# Designing a nanobody against a DUF3658 domain-containing protein

The target is a DUF3658 domain-containing protein from Geobacteraceae.

Target sequence: MTKKEEFQSDQPMTPEQRRMVDQLSERDIKEMDQALLSNASSEWCQVARIVTTTMIELDNGRGLPNVYFAERIEHLVREGVLESKEDLTRTRVSEVRFKTK

Starting nanobody, numbered sequentially like the target: QVQLVESGGGLVQPGGSLRLSCAASRSFTDNIYNGWYRQAPGKERESVASHFPGGYTIYADSVKGRFTISRDNAKNTVYLQMNSLKPEDTAVYYCTTRDLVTKEDSWGQGTQVTVSS

Predicted starting complex, target first:
């Protein structure tokens, strides 16, 4: 229901959301990362679009927050799997693509 | 339309090794995801190994450390090296590609791997 201008990950996770995230297995995280990467591309893609598409594809009633999916993308940028147009430390990541060197 | 041809399946003893190959009818560009999936009788198809642009890989926990996905762009071929095979690895193995720009998927018809004494 949050559409449009609310796609940003400014909202902190609630205590309930943090507990849910803390209970994710390595398998859950790998599945999530695989789905996120399957919606990325070698062309610049908006993070909000990747997150929204991935949440629709994976939503099985878990209710994981969009801010967590955005955090996984930032993690993949830090790991060198994706690259961003913006400096992660200065602005929110808005666009990413695969880092192929 | 990309066609995928799998080979290298068969019967092997526990502890043995197999190398699956997946030959593609077109070159892999920097936009191509490659994956191996498997389906055992009565089970849902599951991801086994994934290869993303730039060489990033993801493995199912059940095969981590035993299976390796690799890609040879010159041969338009993706491999799955399967070591230390267990009876639980018995399944039909499918290779797949996805063009990450167009989002088009292609699937092979599968190759049987049977791990039994």

All structures here are computer models, and every effect on binding is predicted from them rather than measured.

## The CDR3 and CDR2 side of the interface

What does V101R, in the binder's CDR3, do to the starting design, our first reference? It is predicted to diminish binding sharply. V101 rests against the target's E43, so an arginine looks like a natural charge partner, yet the variant cannot be placed reliably on the target. The contacts do not explain why.

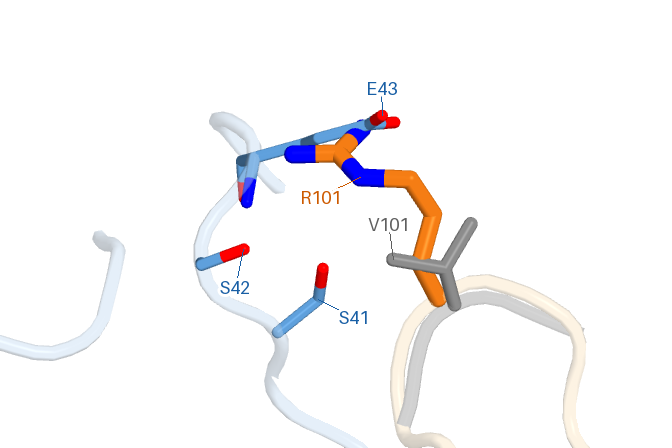
V101R laid onto the earlier pose near S41, S42 and E43, with the old side chain gray, the new one orange and target residues blue. Throughout, dashed lines are the polar contacts of just the one model drawn; the text follows the consensus of the predictions, so the two can differ.

How do D30S, Y33S, F52M and K103H fare together? They are expected to hurt badly, and the pose becomes uncertain. In the reference, D30 and Y33 only graze the target, but F52 lies against its Q34, L37 and F98, and K103 hydrogen-bonds to its backbone from S38 to A40. Losing the flat ring or the long lysine could be costly, though neither is tested alone.

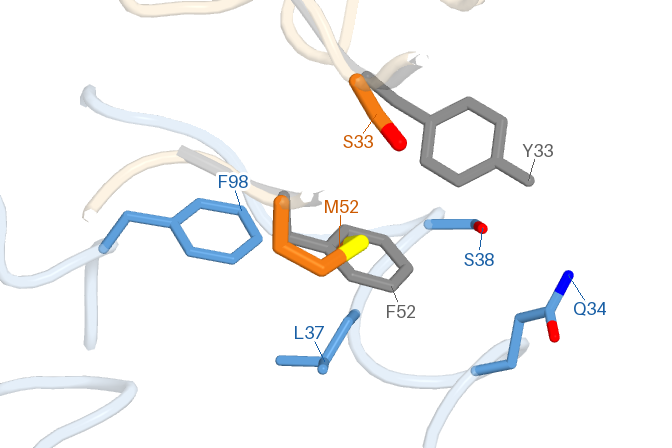
F52M and Y33S laid onto the earlier pose, with target Q34, L37, S38 and F98.

What about lysine in CDR3, with V101K? This trial is predicted to diminish binding greatly. Valine's contact with target E43 again gives way to an unreliable pose, so a positive charge near that glutamate is apparently not enough by itself.

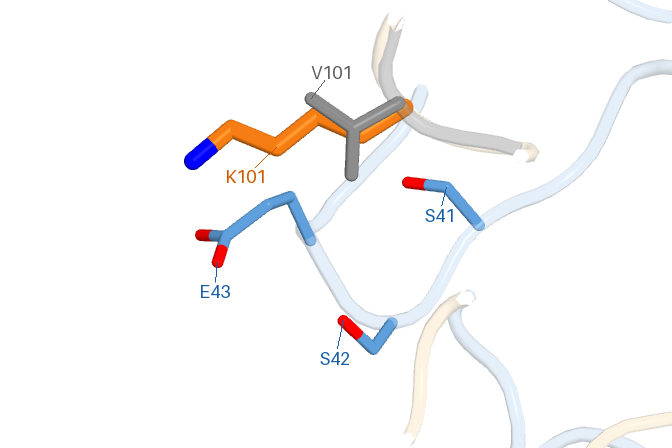
V101K beside target S41, S42 and E43.

Suppose S50L, G54L and Y56A in CDR2 come with V101T? The set is expected to hurt severely, and no dependable pose emerges. Leucine cannot make S50's hydrogen bond to target Q34, and alanine lacks the ring with which Y56 covers target L37 and V81. Added bulk at G54, near target K99 and T100, or a polar threonine beside E43 might also contribute.

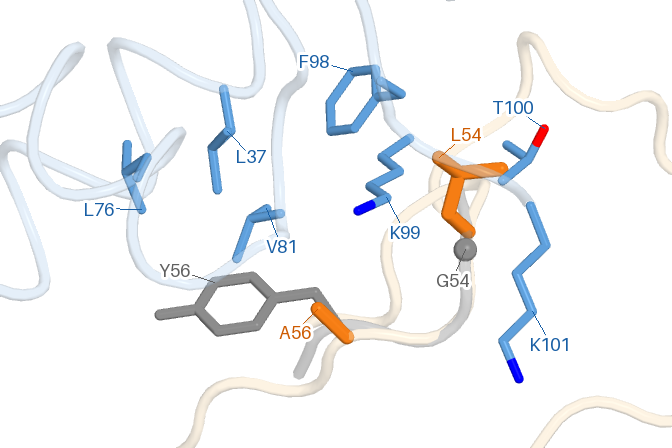
Y56A and G54L laid onto the earlier pose, with target residues including L37, V81, K99 and T100.

What happens with P53L alone? A large loss of binding is predicted, with the binder's placement in doubt. P53 sits against the target's F98. Leucine is hydrophobic too, but it is larger and does not restrain the backbone, so proline may be shaping CDR2 as well as making contact.

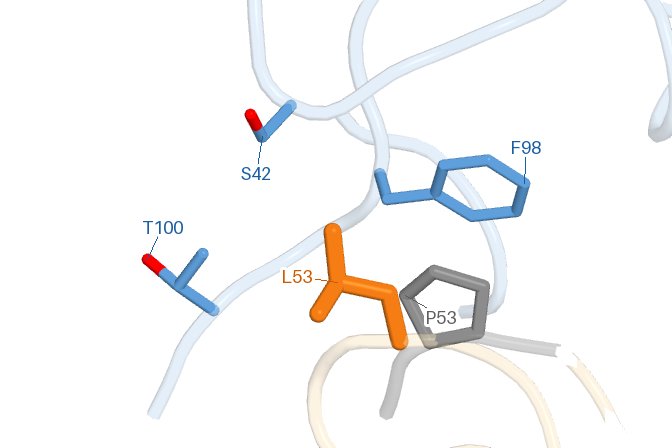
P53L among target S42, F98 and T100.

## CDR1 and the neighboring loops

How does the CDR1 mutation N31D change things? It is predicted to boost binding, and the variant becomes the reference. N31 hydrogen-bonds to S42, in a target loop. D31 keeps that bond, adds one to the serine's backbone and nestles against the residue. Aspartate has the same reach as asparagine, and its charged oxygens are plausibly better acceptors for a hydroxyl and a backbone NH.

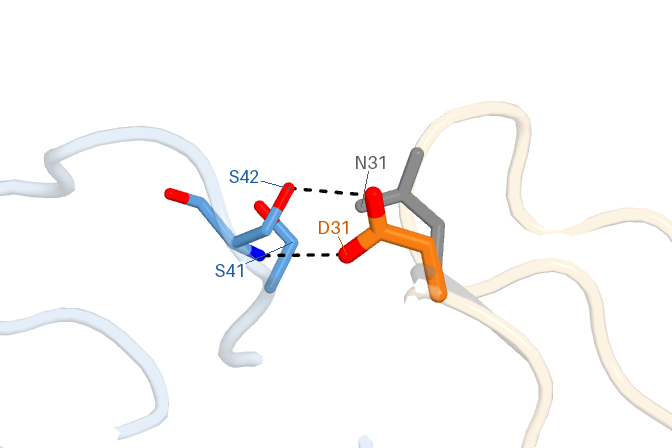
N31D next to target S41 and S42.

What comes of adding a hydroxyl in CDR2, through F52Y? It is expected to hurt a great deal. Tyrosine still meets target L37 and F98 but loses phenylalanine's contact with Q34. The binder's I58 also parts from target D33, and its V101 from E43. The hydroxyl may fit poorly in this largely hydrophobic spot and nudge the whole binder.

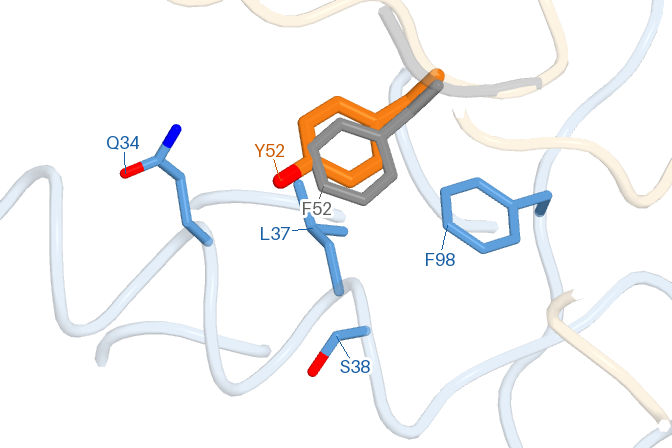
F52Y with target Q34, L37, S38 and F98.

Where do D31P, S50T, Y59I and K103F lead? Together they are predicted to diminish binding substantially. T50 still bonds to target Q34, and I59 keeps the backbone bond to target K30. However, P31 touches target S42 without hydrogen bonding, and F103 trades lysine's bond to the S38 backbone for contact with N39. The binder's L100 also leaves S38 and S41. The lost polar contacts are likely culprits, though none is isolated.

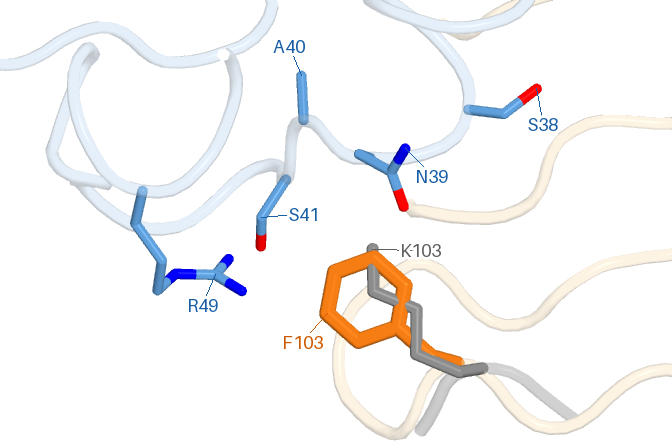
K103F near the target's S38 to S41 stretch and R49.

And the combination of Y33R, P53L, L100F and V101G? It is expected to hurt heavily. R33 gains a hydrogen bond to target S38, L53 touches target S42 and F98, and the binder's R98 pairs with target E57. Meanwhile F100 shifts from target S38 and F98 toward E43, G101 gives up valine's contact, and D31 loses S42 entirely. The new contacts do not seem to repay those displaced.

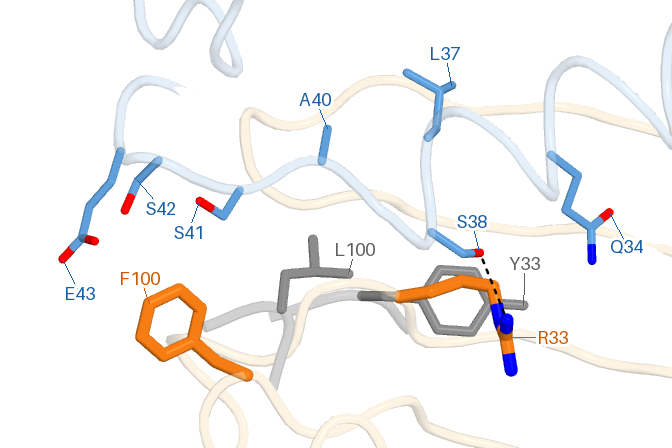
L100F and Y33R with target residues including Q34, S38, S41 and E43.

What is the effect of D30S, D31N, Y33G and P53G? They are predicted to diminish binding steeply, leaving no trustworthy pose. D30 and Y33 make little or no contact, but the set replaces both the aspartate at target S42 and the proline against target F98. The glycines may also loosen the loops.

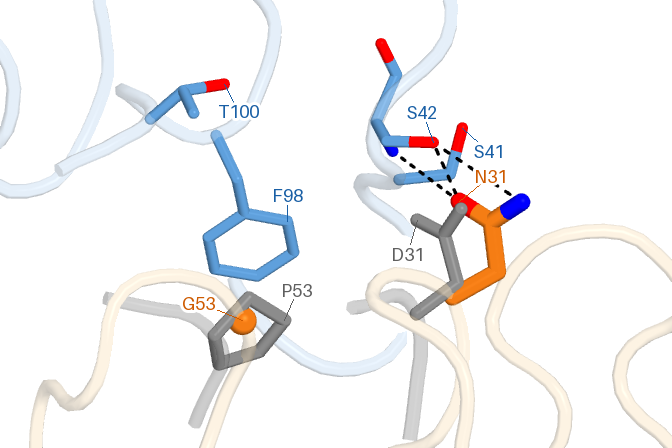
D31N and P53G with target S41, S42, F98 and T100.

How does the binder respond to Y33A, G55D, V101R and D105T? This set is expected to help, and it is carried forward as the reference. A33, D55 and T105 make no lasting target contact. R101 gives up valine's contact with E43 and only brushes S41, while the binder's R98 comes to rest on target S38. These contacts hardly explain the gain. Since V101R fared so poorly alone, its effect appears to depend on the surrounding sequence.

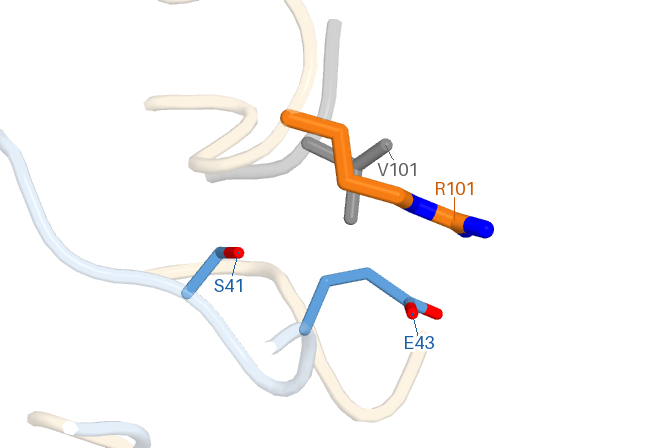
V101R near target S41 and E43.

## Around the target's S42 loop

What does a longer acid do in CDR1, with D31E? It is predicted to diminish binding. E31 retains a hydrogen bond to target S42 but loses the backbone bond and close fit of aspartate. The charge is unchanged, which suggests that length matters here.

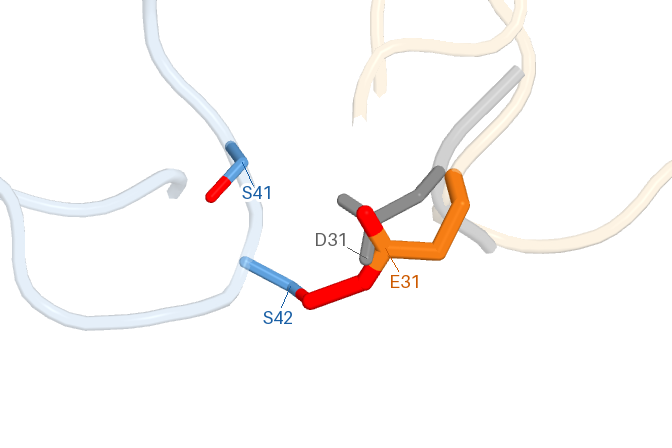
D31E beside target S41 and S42.

What of the next residue along, with I32T? The mutation is predicted to boost binding and joins the reference. Neither isoleucine nor threonine holds a contact with the target, but the binder's D30 now lies against target T100. The smaller, more polar residue may act indirectly, by letting CDR1 settle differently.

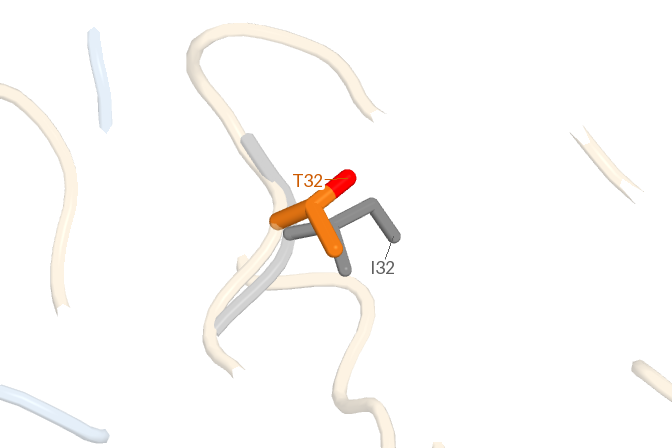
I32T, with no target residue close enough to be drawn.

What if D31N, T32I, D55G and R101V restore those starting residues? The reversal is expected to hurt. In the current reference, R101 forms a salt bridge with target E43, which valine can only touch. N31 keeps the hydrogen bonds to target S42 but fits less closely, while binder D30 leaves target T100 and binder Y56 leaves target L76. New bonds from binder D30 and K103 to the target's loop apparently fail to compensate. Positions 32 and 55 stay out of contact.

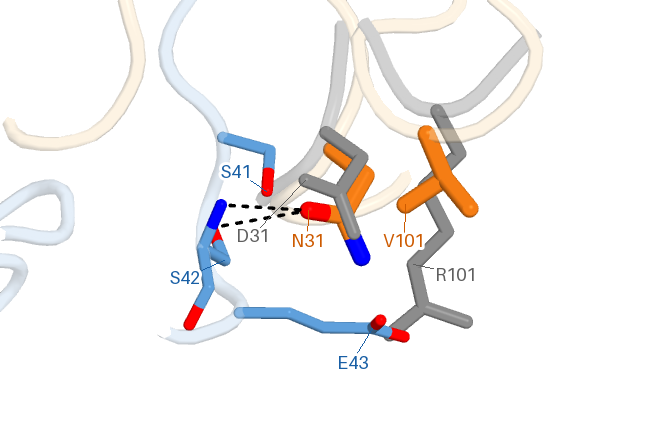
D31N and R101V with target S41, S42 and E43.

How do D30N, D55W, R98K and R101F turn out? They are predicted to diminish binding drastically, and the pose is no longer reliable. Phenylalanine cannot form R101's salt bridge to target E43, and lysine may not reproduce R98's hold on target S38 and its backbone. D30's contact with target T100 is also at stake, and W55 adds bulk where there was no contact. The blame cannot be divided.

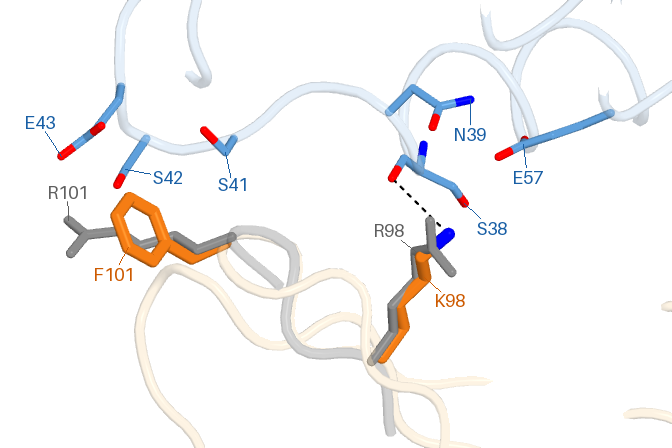
R101F and R98K with target residues including S38, E43 and E57.

What follows from removing a side chain, with D31G? It is expected to hurt. Glycine scarcely reaches target S42, so aspartate's hydrogen bonds disappear, and binder L100 loses target S41. Although binder K103 gains a bond to the target's A40 backbone, the result supports a real role for the aspartate side chain.

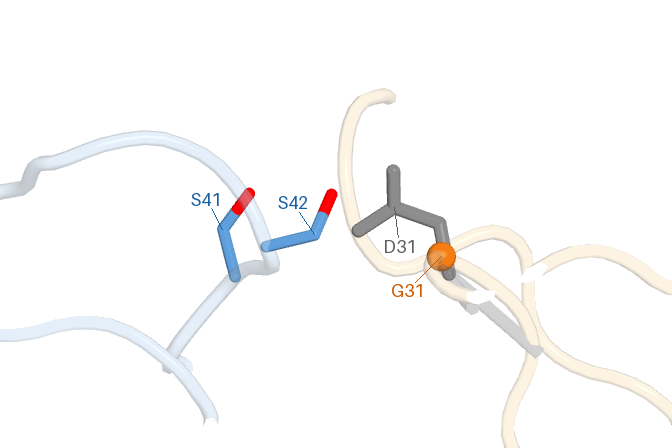
D31G next to target S41 and S42.

## The target's helix and adjoining loop

What do D30Y, I58F, Y59F and L100V bring? They are expected to hurt markedly, with no convincing placement on the target. I58 lies along the target's helix at K30, D33 and Q34, where a ring may be too bulky. Valine may be too short to span target S38, S41 and F98 as L100 does. D30Y also alters the contact with target T100, whereas Y59 bonds through its backbone.

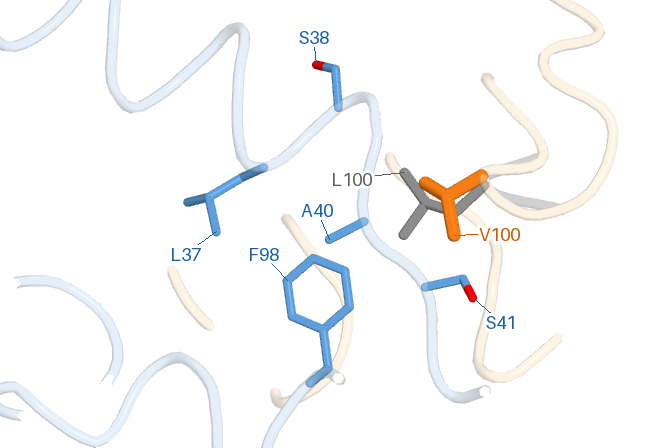
L100V among target L37, S38, A40, S41 and F98.

How does D31E fare now that the reference carries T32? It is again predicted to diminish binding. This time glutamate keeps all of aspartate's contacts with target S42, and binder K103 gains bonds to the target's N39 and A40 backbone. The contacts do not account for the loss, though ordering a longer, more flexible side chain may carry a cost.

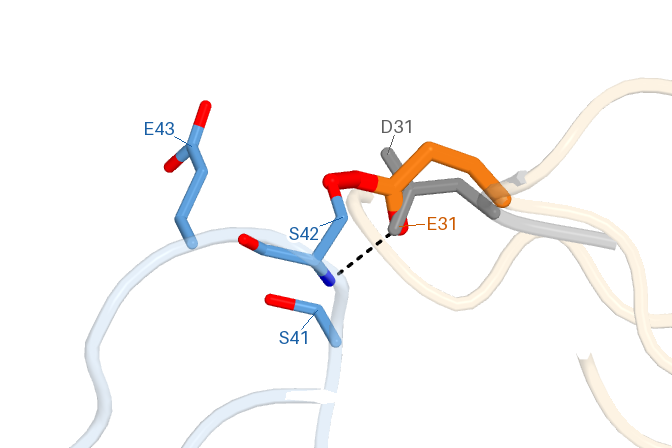
D31E with target S41, S42 and E43.

What difference does Y59L make in CDR2? Predicted binding is essentially unchanged, and the reference keeps its tyrosine. The hydrogen bond to target K30 comes from the binder's backbone, so leucine makes it too.

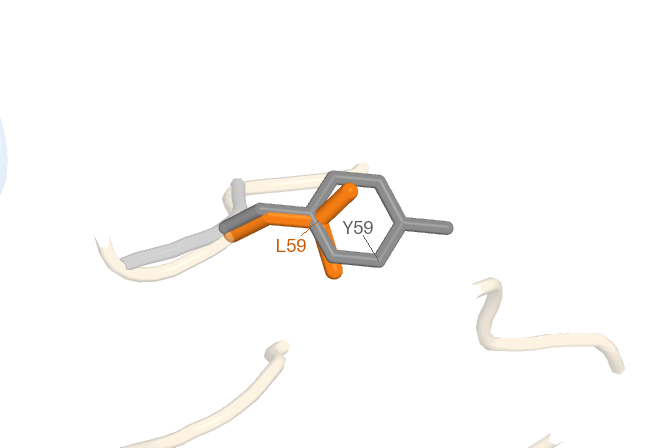
Y59L, with no target residue near enough to be shown.

## What this target wants from a binder

The best design carries N31D, I32T, Y33A, G55D, V101R and D105T. It has a confidently modelled interface and is predicted to bind far better than the start.

Its sequence: QVQLVESGGGLVQPGGSLRLSCAASRSFTDDTANGWYRQAPGKERESVASHFPGDYTIYADSVKGRFTISRDNAKNTVYLQMNSLKPEDTAVYYCTTRDLRTKETSWGQGTQVTVSS

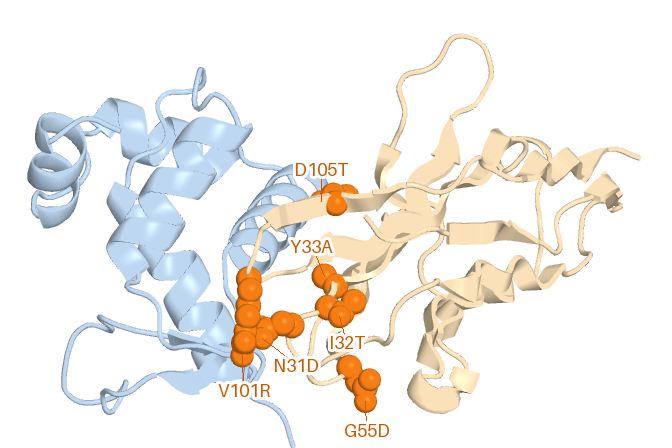
The final complex, with the target pale blue, the binder pale orange and side chains that differ from the start as orange spheres.

The predictions favor a closely fitted CDR2 over the target's hydrophobic patch: binder F52 and P53 against target F98, F52 against L37, and Y56 against L37, L76 and V81. Along the target's helix, the modelled binder offers I58 for nonpolar contact, hydrogen bonds from Y37, S47 and S50 to Q34, and a salt bridge from D61 to K30, though these are not tested singly.

At the target's loop, the predictions favor a short acid, binder D31, facing S42, with threonine next door at binder position 32. In CDR3, R98 holds target S38, L100 spans target S38, S41 and F98, and R101 pairs with E43. That last arginine is favored only in the company of other mutations.

The changes to avoid, by these predictions, are tyrosine at binder position 52, leucine at 53, glutamate or glycine at 31, and a lone positive substitution at 101 in the starting sequence. Position 59, which binds through its backbone, tolerates leucine.